# Side-chain swaps in a minibinder against a thioredoxin-like protein

The target is a thioredoxin-like fold domain-containing protein from Bacteroidota.

Target sequence: MKQISVVLLLFFSSLTFGQLKTYSFEEVDVLQKSDPKPVFIFIHTDWCKVCHLMKNTTLRNKRIIKKLNNDFYTIMFDAESKEDIIFHNQKYAYKPSGPTTGTHELAYEIGMLDGQLAFPTTCILDKNYDIVFQFNMSLSKNELMMILNKTD

Starting binder sequence: GEDEEEKRRERKKYEKIYEMAKFRLEIFKMRKKKGLSPKELKSEISFMVKYLRSKMKEIKKIKDEELKKELEKEFKELFNEFLEEVKKI

Binding has not been measured; every structure and outcome here is a computed prediction.

## Trial 1: p.Arg24Glu

Arg24, in the binder's first helix, rests against target Phe135. Carrying p.Arg24Glu, the binder is predicted to attach far less firmly, and the swap is dropped. No reliable bound arrangement emerges. A short, negative side chain may be costly to bury beside the target's aromatic ring.

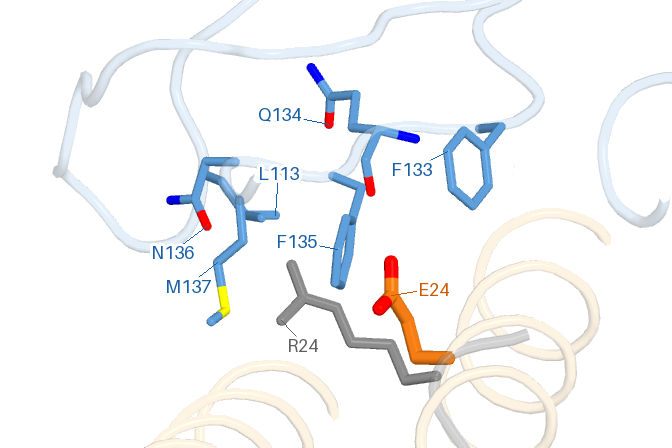
The p.Arg24Glu site, with the old side chain gray, the new one orange and target residues, including Phe133, Gln134 and Phe135, blue. In every panel, a dashed line is a polar contact in that particular model; the text follows the consensus of the predictions, so the two can differ.

## Trial 2: p.Lys16Ser

Lys16, in helix 1, only grazes target Asp130 and Ile131. Assessed with p.Lys16Ser, the modelled binder performs like the best design so far, so lysine stays. Ser16 hydrogen-bonds to the backbone of target Ile131, and binder Lys12 gains a salt bridge with target Asp126. These polar bonds may do little more than replace bonds to water.

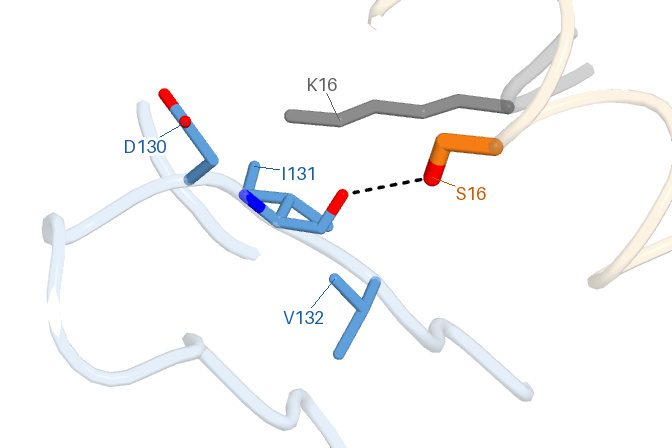
The p.Lys16Ser site with target Asp130, Ile131 and Val132.

## Trial 3: p.Arg24His

Histidine replaces the helix 1 arginine lying against target Phe135. Checked in silico, p.Arg24His looks like an upgrade and is carried forward. The binder shifts, and His24 meets target Phe133 while hydrogen-bonding to the backbone of target Gln134. A compact ring with polar nitrogens plausibly suits a strand offering both aromatic side chains and accessible backbone.

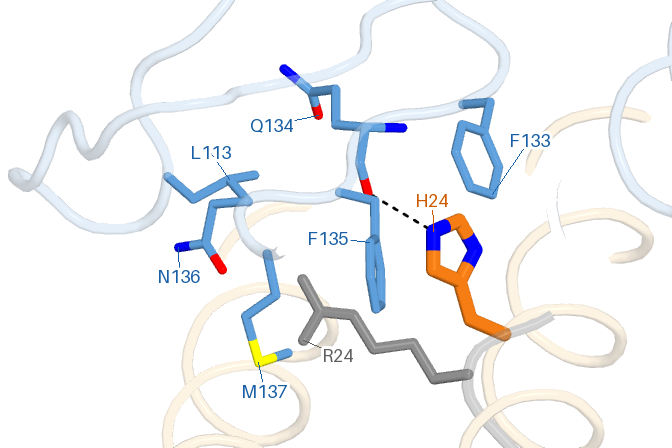
The p.Arg24His site with target Phe133, Gln134 and Phe135.

## Trial 4: p.Lys13Ser

Lys13, in helix 1, now makes a salt bridge with Asp130 in a target loop. With p.Lys13Ser, the binder is expected to bind far less avidly, and the swap is discarded. Ser13 has no lasting contact with the target, and the binder moves. Serine probably lacks the reach and charge needed here, even though binder Lys16 takes up a bridge to the same aspartate.

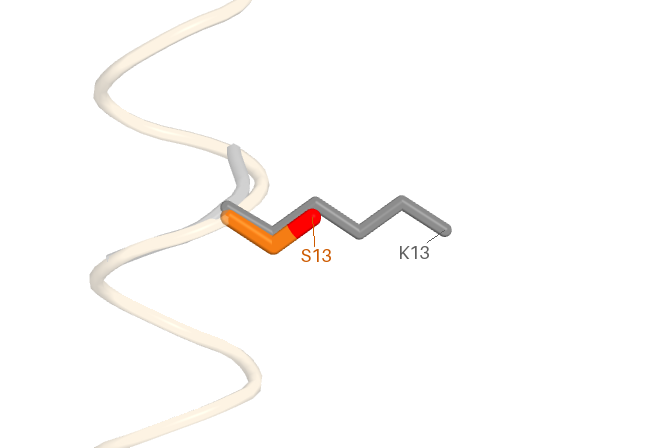
The p.Lys13Ser site, with the old binder laid onto the new pose and no target residue near enough to draw.

## Trial 5: p.Phe23Tyr

Phe23, in helix 1, leans on Met146, Ile147 and Lys150 of a target helix. On assessment, p.Phe23Tyr is predicted to roughly match the best design so far and is not kept. Tyr23 retains target Ile147 and Lys150, adds Phe133 and Thr151, and leaves Met146. Binder His24 loses target Phe133, among other changes, so gains and losses may cancel.

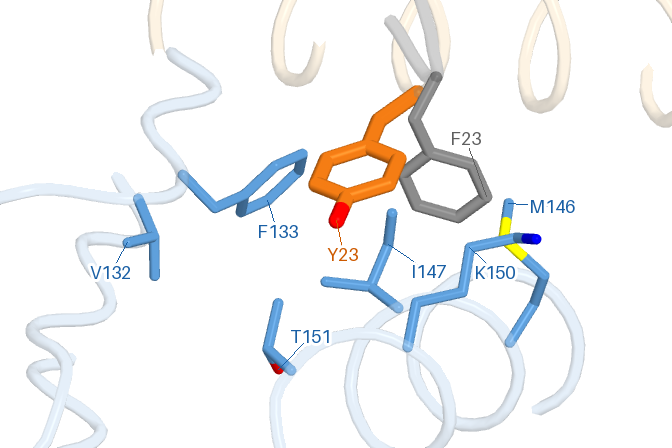
The p.Phe23Tyr site with target Phe133, Met146, Ile147, Lys150 and Thr151.

## Trial 6: p.Arg31Tyr

Arg31, in helix 1, touches target Phe135, forms a salt bridge with target Glu143 and hydrogen-bonds to the backbone of target Ser138. In silico, p.Arg31Tyr looks like a large downgrade, so arginine stays. The variant cannot be placed on the target with confidence. Tyrosine is long but uncharged, and presumably cannot reproduce arginine's polar links.

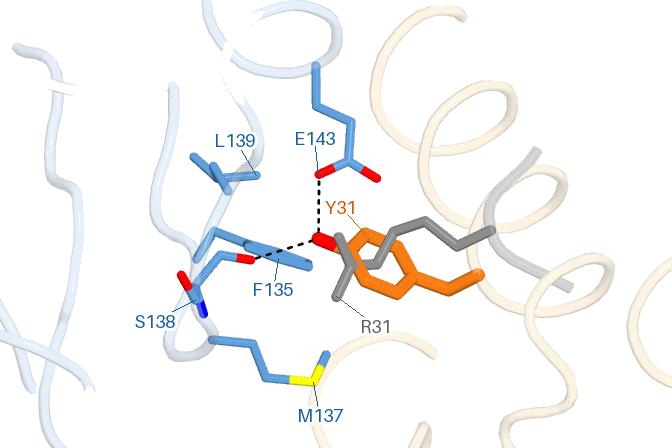
The p.Arg31Tyr site with target Phe135, Ser138 and Glu143.

## Trial 7: p.Arg53Asn

Arg53, in the binder's second helix, forms a salt bridge with Asp114 in a target loop. With p.Arg53Asn, the modelled binder may well bind just as before, and the swap is set aside. Asn53 only brushes that aspartate, suggesting that this bridge contributes little.

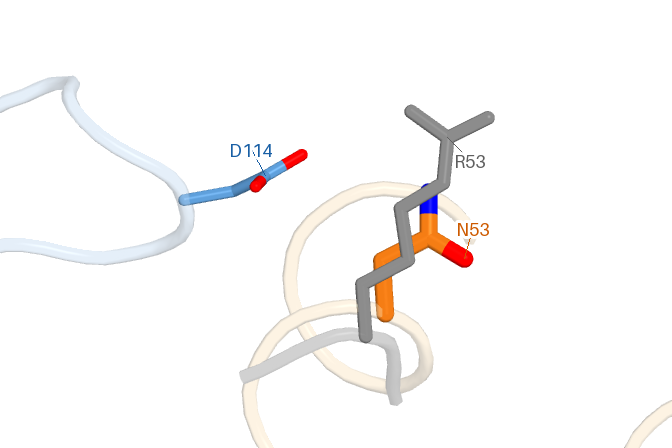
The p.Arg53Asn site with target Asp114.

## Trial 8: p.Ile27Asn

Ile27, in helix 1, nestles among target Phe133, Phe135 and Ile147. Carrying p.Ile27Asn, the binder is predicted to hold far less firmly, so isoleucine remains. No trustworthy pose is found. Asparagine is similar in size, but its amide would likely give up water without finding partners in this oily patch.

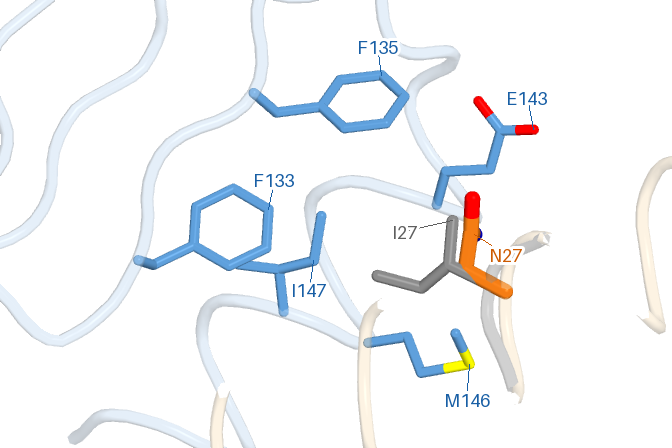
The p.Ile27Asn variant laid onto the earlier pose, with target Phe133, Phe135 and Ile147.

## Trial 9: p.Phe47Glu

Phe47, in helix 2, lies against target Leu113 and the stretch from Gln134 to Met137. Assessed with p.Phe47Glu, the modelled binder falls far below the best design so far, and the swap is dropped. The pose changes, and Glu47 finds no consistent partner on the target. A carboxylate probably sits poorly on this largely nonpolar surface.

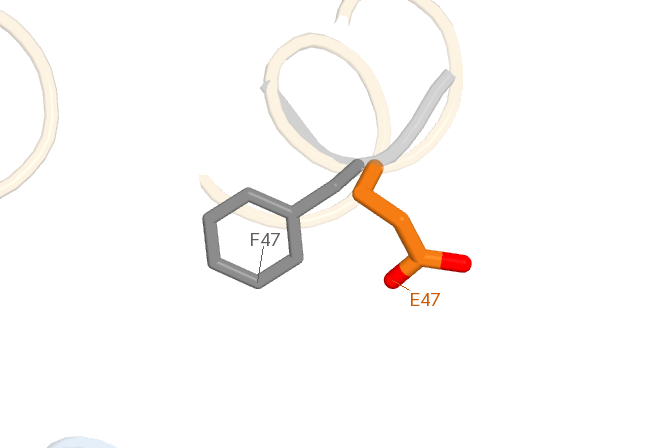
The p.Phe47Glu site, with the old binder laid onto the new pose and no target residue near enough to draw.

## Trial 10: p.Glu44Val

Glu44, in helix 2, touches target Met137. Checked in silico, p.Glu44Val looks like a large downgrade and is rejected. Val44 still touches that methionine, so the local contact does not explain the result. The cause may be indirect, since binder Met30 and Arg31 stop packing against target Glu143 and binder Lys34 loses its salt bridge to it.

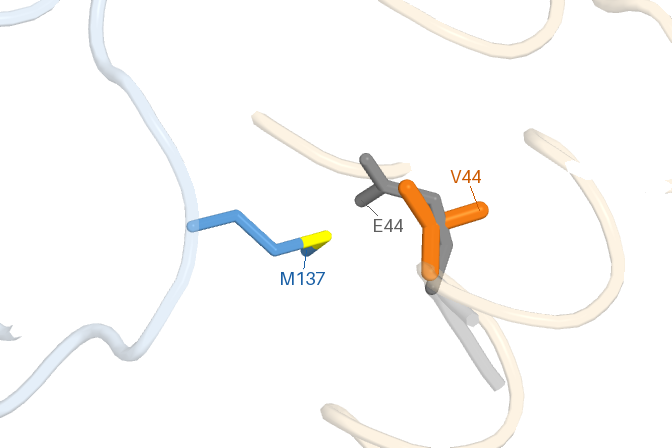
The p.Glu44Val site with target Met137.

## Trial 11: p.Arg31Pro

Proline replaces the arginine linking helix 1 to target Phe135, Ser138 and Glu143. With p.Arg31Pro, the binder is expected to bind much less avidly, and the swap is discarded. The prediction settles on no dependable complex. Like tyrosine, proline cannot make the salt bridge, and its lack of a backbone amide hydrogen may also disturb the helix.

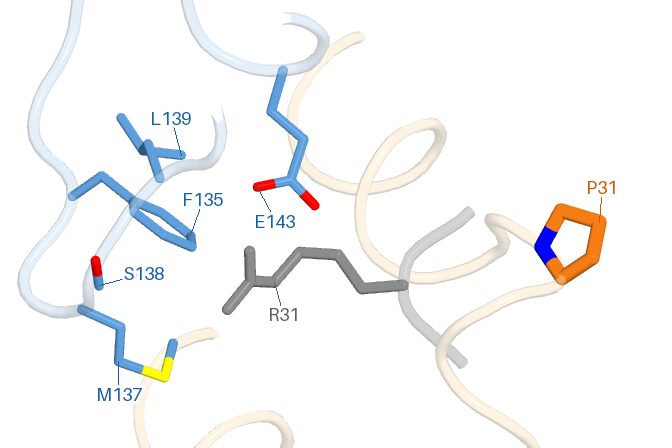
The p.Arg31Pro variant laid onto the earlier pose, with target Phe135, Ser138 and Glu143.

## Trial 12: p.Phe47Tyr

This swap adds a hydroxyl to the helix 2 ring facing target Leu113 and Gln134 through Met137. On assessment, p.Phe47Tyr is predicted to underperform the best design so far and is not kept. Tyr47 preserves most of the packing and hydrogen-bonds to the backbone of target Gln134. Accommodating the hydroxyl may unsettle helix 1, where Met20, Ile27 and Met30 lose target Val132, Ile147 and Glu143, respectively.

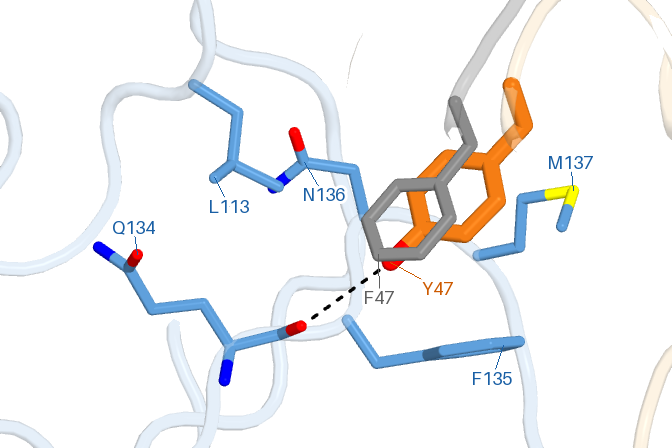
The p.Phe47Tyr site with target Leu113, Gln134, Phe135 and Met137.

## Trial 13: p.Phe47Arg

Arginine replaces the same helix 2 ring beside target Leu113 and Gln134 through Met137. In silico, p.Phe47Arg looks like an upgrade and is carried forward. The binder repositions, with Arg47 touching only target Phe135, while binder Lys16 bridges to target Asp130 and binder Met20 reaches target Ile131. Arginine's flexible stem may cover the target ring while leaving its charge in water. The contacts do not fully explain the gain, as the Lys16 bridge also appears with Glu47.

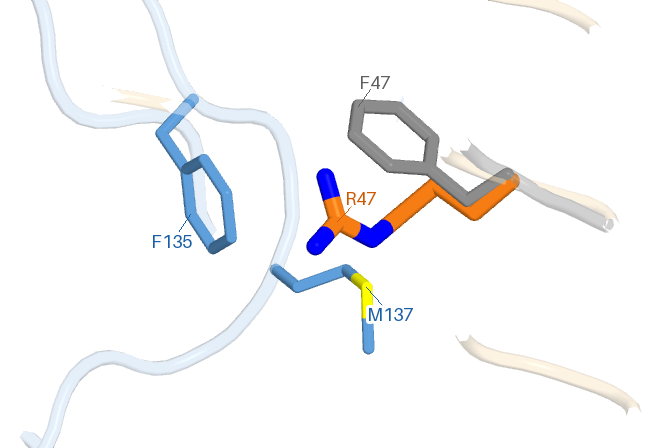
The p.Phe47Arg site, with the old binder laid onto the new pose beside target Phe135 and Met137.

## Trial 14: p.Phe23Met

In the current pose, Phe23 of helix 1 sits among target Phe133, Ile147, Lys150 and Thr151. Carrying p.Phe23Met, the binder is predicted to attach more firmly, and the swap is kept. Met23 has the same partners, and binder Met20 lets go of target Ile131, so contacts alone give no explanation. Flexible methionine may fit between the target's strand and helix better than a rigid phenylalanine or tyrosine ring.

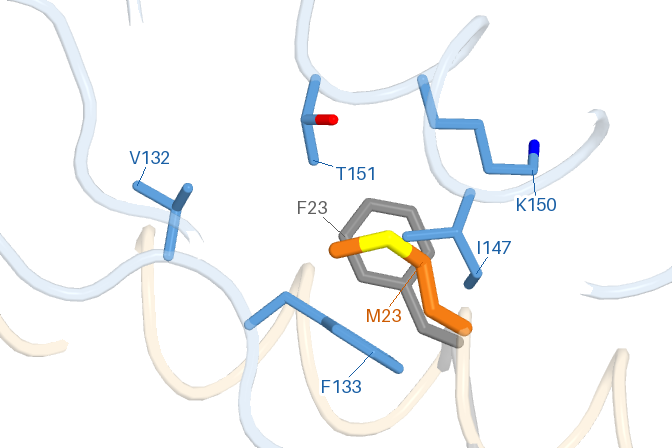
The p.Phe23Met site with target Phe133, Ile147, Lys150 and Thr151.

## Trial 15: p.Ser54Asn

Ser54, in helix 2, hydrogen-bonds to target Asp114. Assessed with p.Ser54Asn, the modelled binder performs like the best design so far, so serine stays. Asn54 keeps the hydrogen bond and adds packing against that aspartate. Either small polar donor appears adequate.

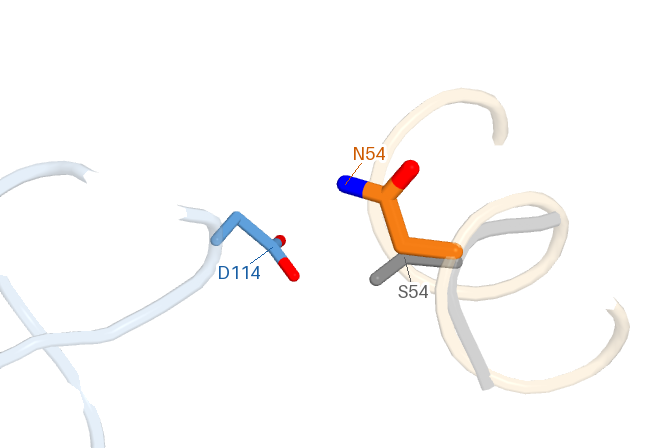
The p.Ser54Asn site with target Asp114.

## The final design and what the target favors

The best design overall carries p.Phe23Met/p.Arg24His/p.Phe47Arg. It is predicted to be a far better binder than the starting design, and its interface is modelled with confidence.

Final binder sequence: GEDEEEKRRERKKYEKIYEMAKMHLEIFKMRKKKGLSPKELKSEISRMVKYLRSKMKEIKKIKDEELKKELEKEFKELFNEFLEEVKKI

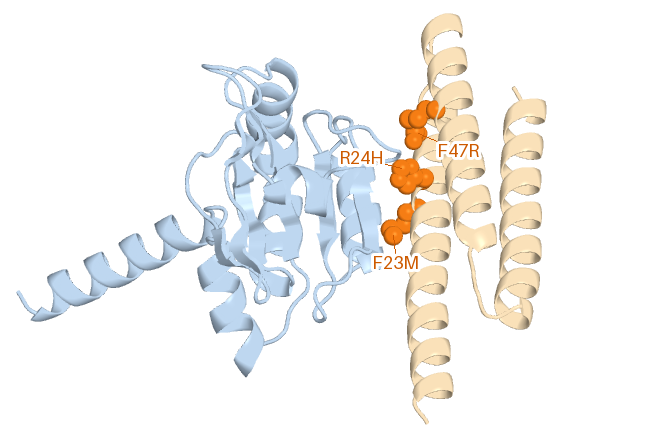
The whole final complex, with the target pale blue, the binder pale orange and side chains that differ from the start as orange spheres.

The predictions favor a binder whose first helix covers target Phe133, Phe135 and Ile147. They favor nonpolar isoleucine at binder position 27, flexible methionine at 23, and histidine at 24, where it reaches the backbone of target Gln134. Arginine is preferred at binder position 31, joining target Glu143 and the backbone of Ser138. A lysine within reach of target Asp130 also appears useful: binder Lys13 is worth retaining, although Lys16 makes that bridge in the final pose.

On the binder's second helix, the predictions favor arginine at 47, against target Phe135, and glutamate over valine at 44. Binder positions 53 and 54, near target Asp114, each tolerate asparagine. The binder residues to avoid, by these predictions, are glutamate at 24 or 47, tyrosine at 47, asparagine at 27, serine at 13, and tyrosine or proline at 31.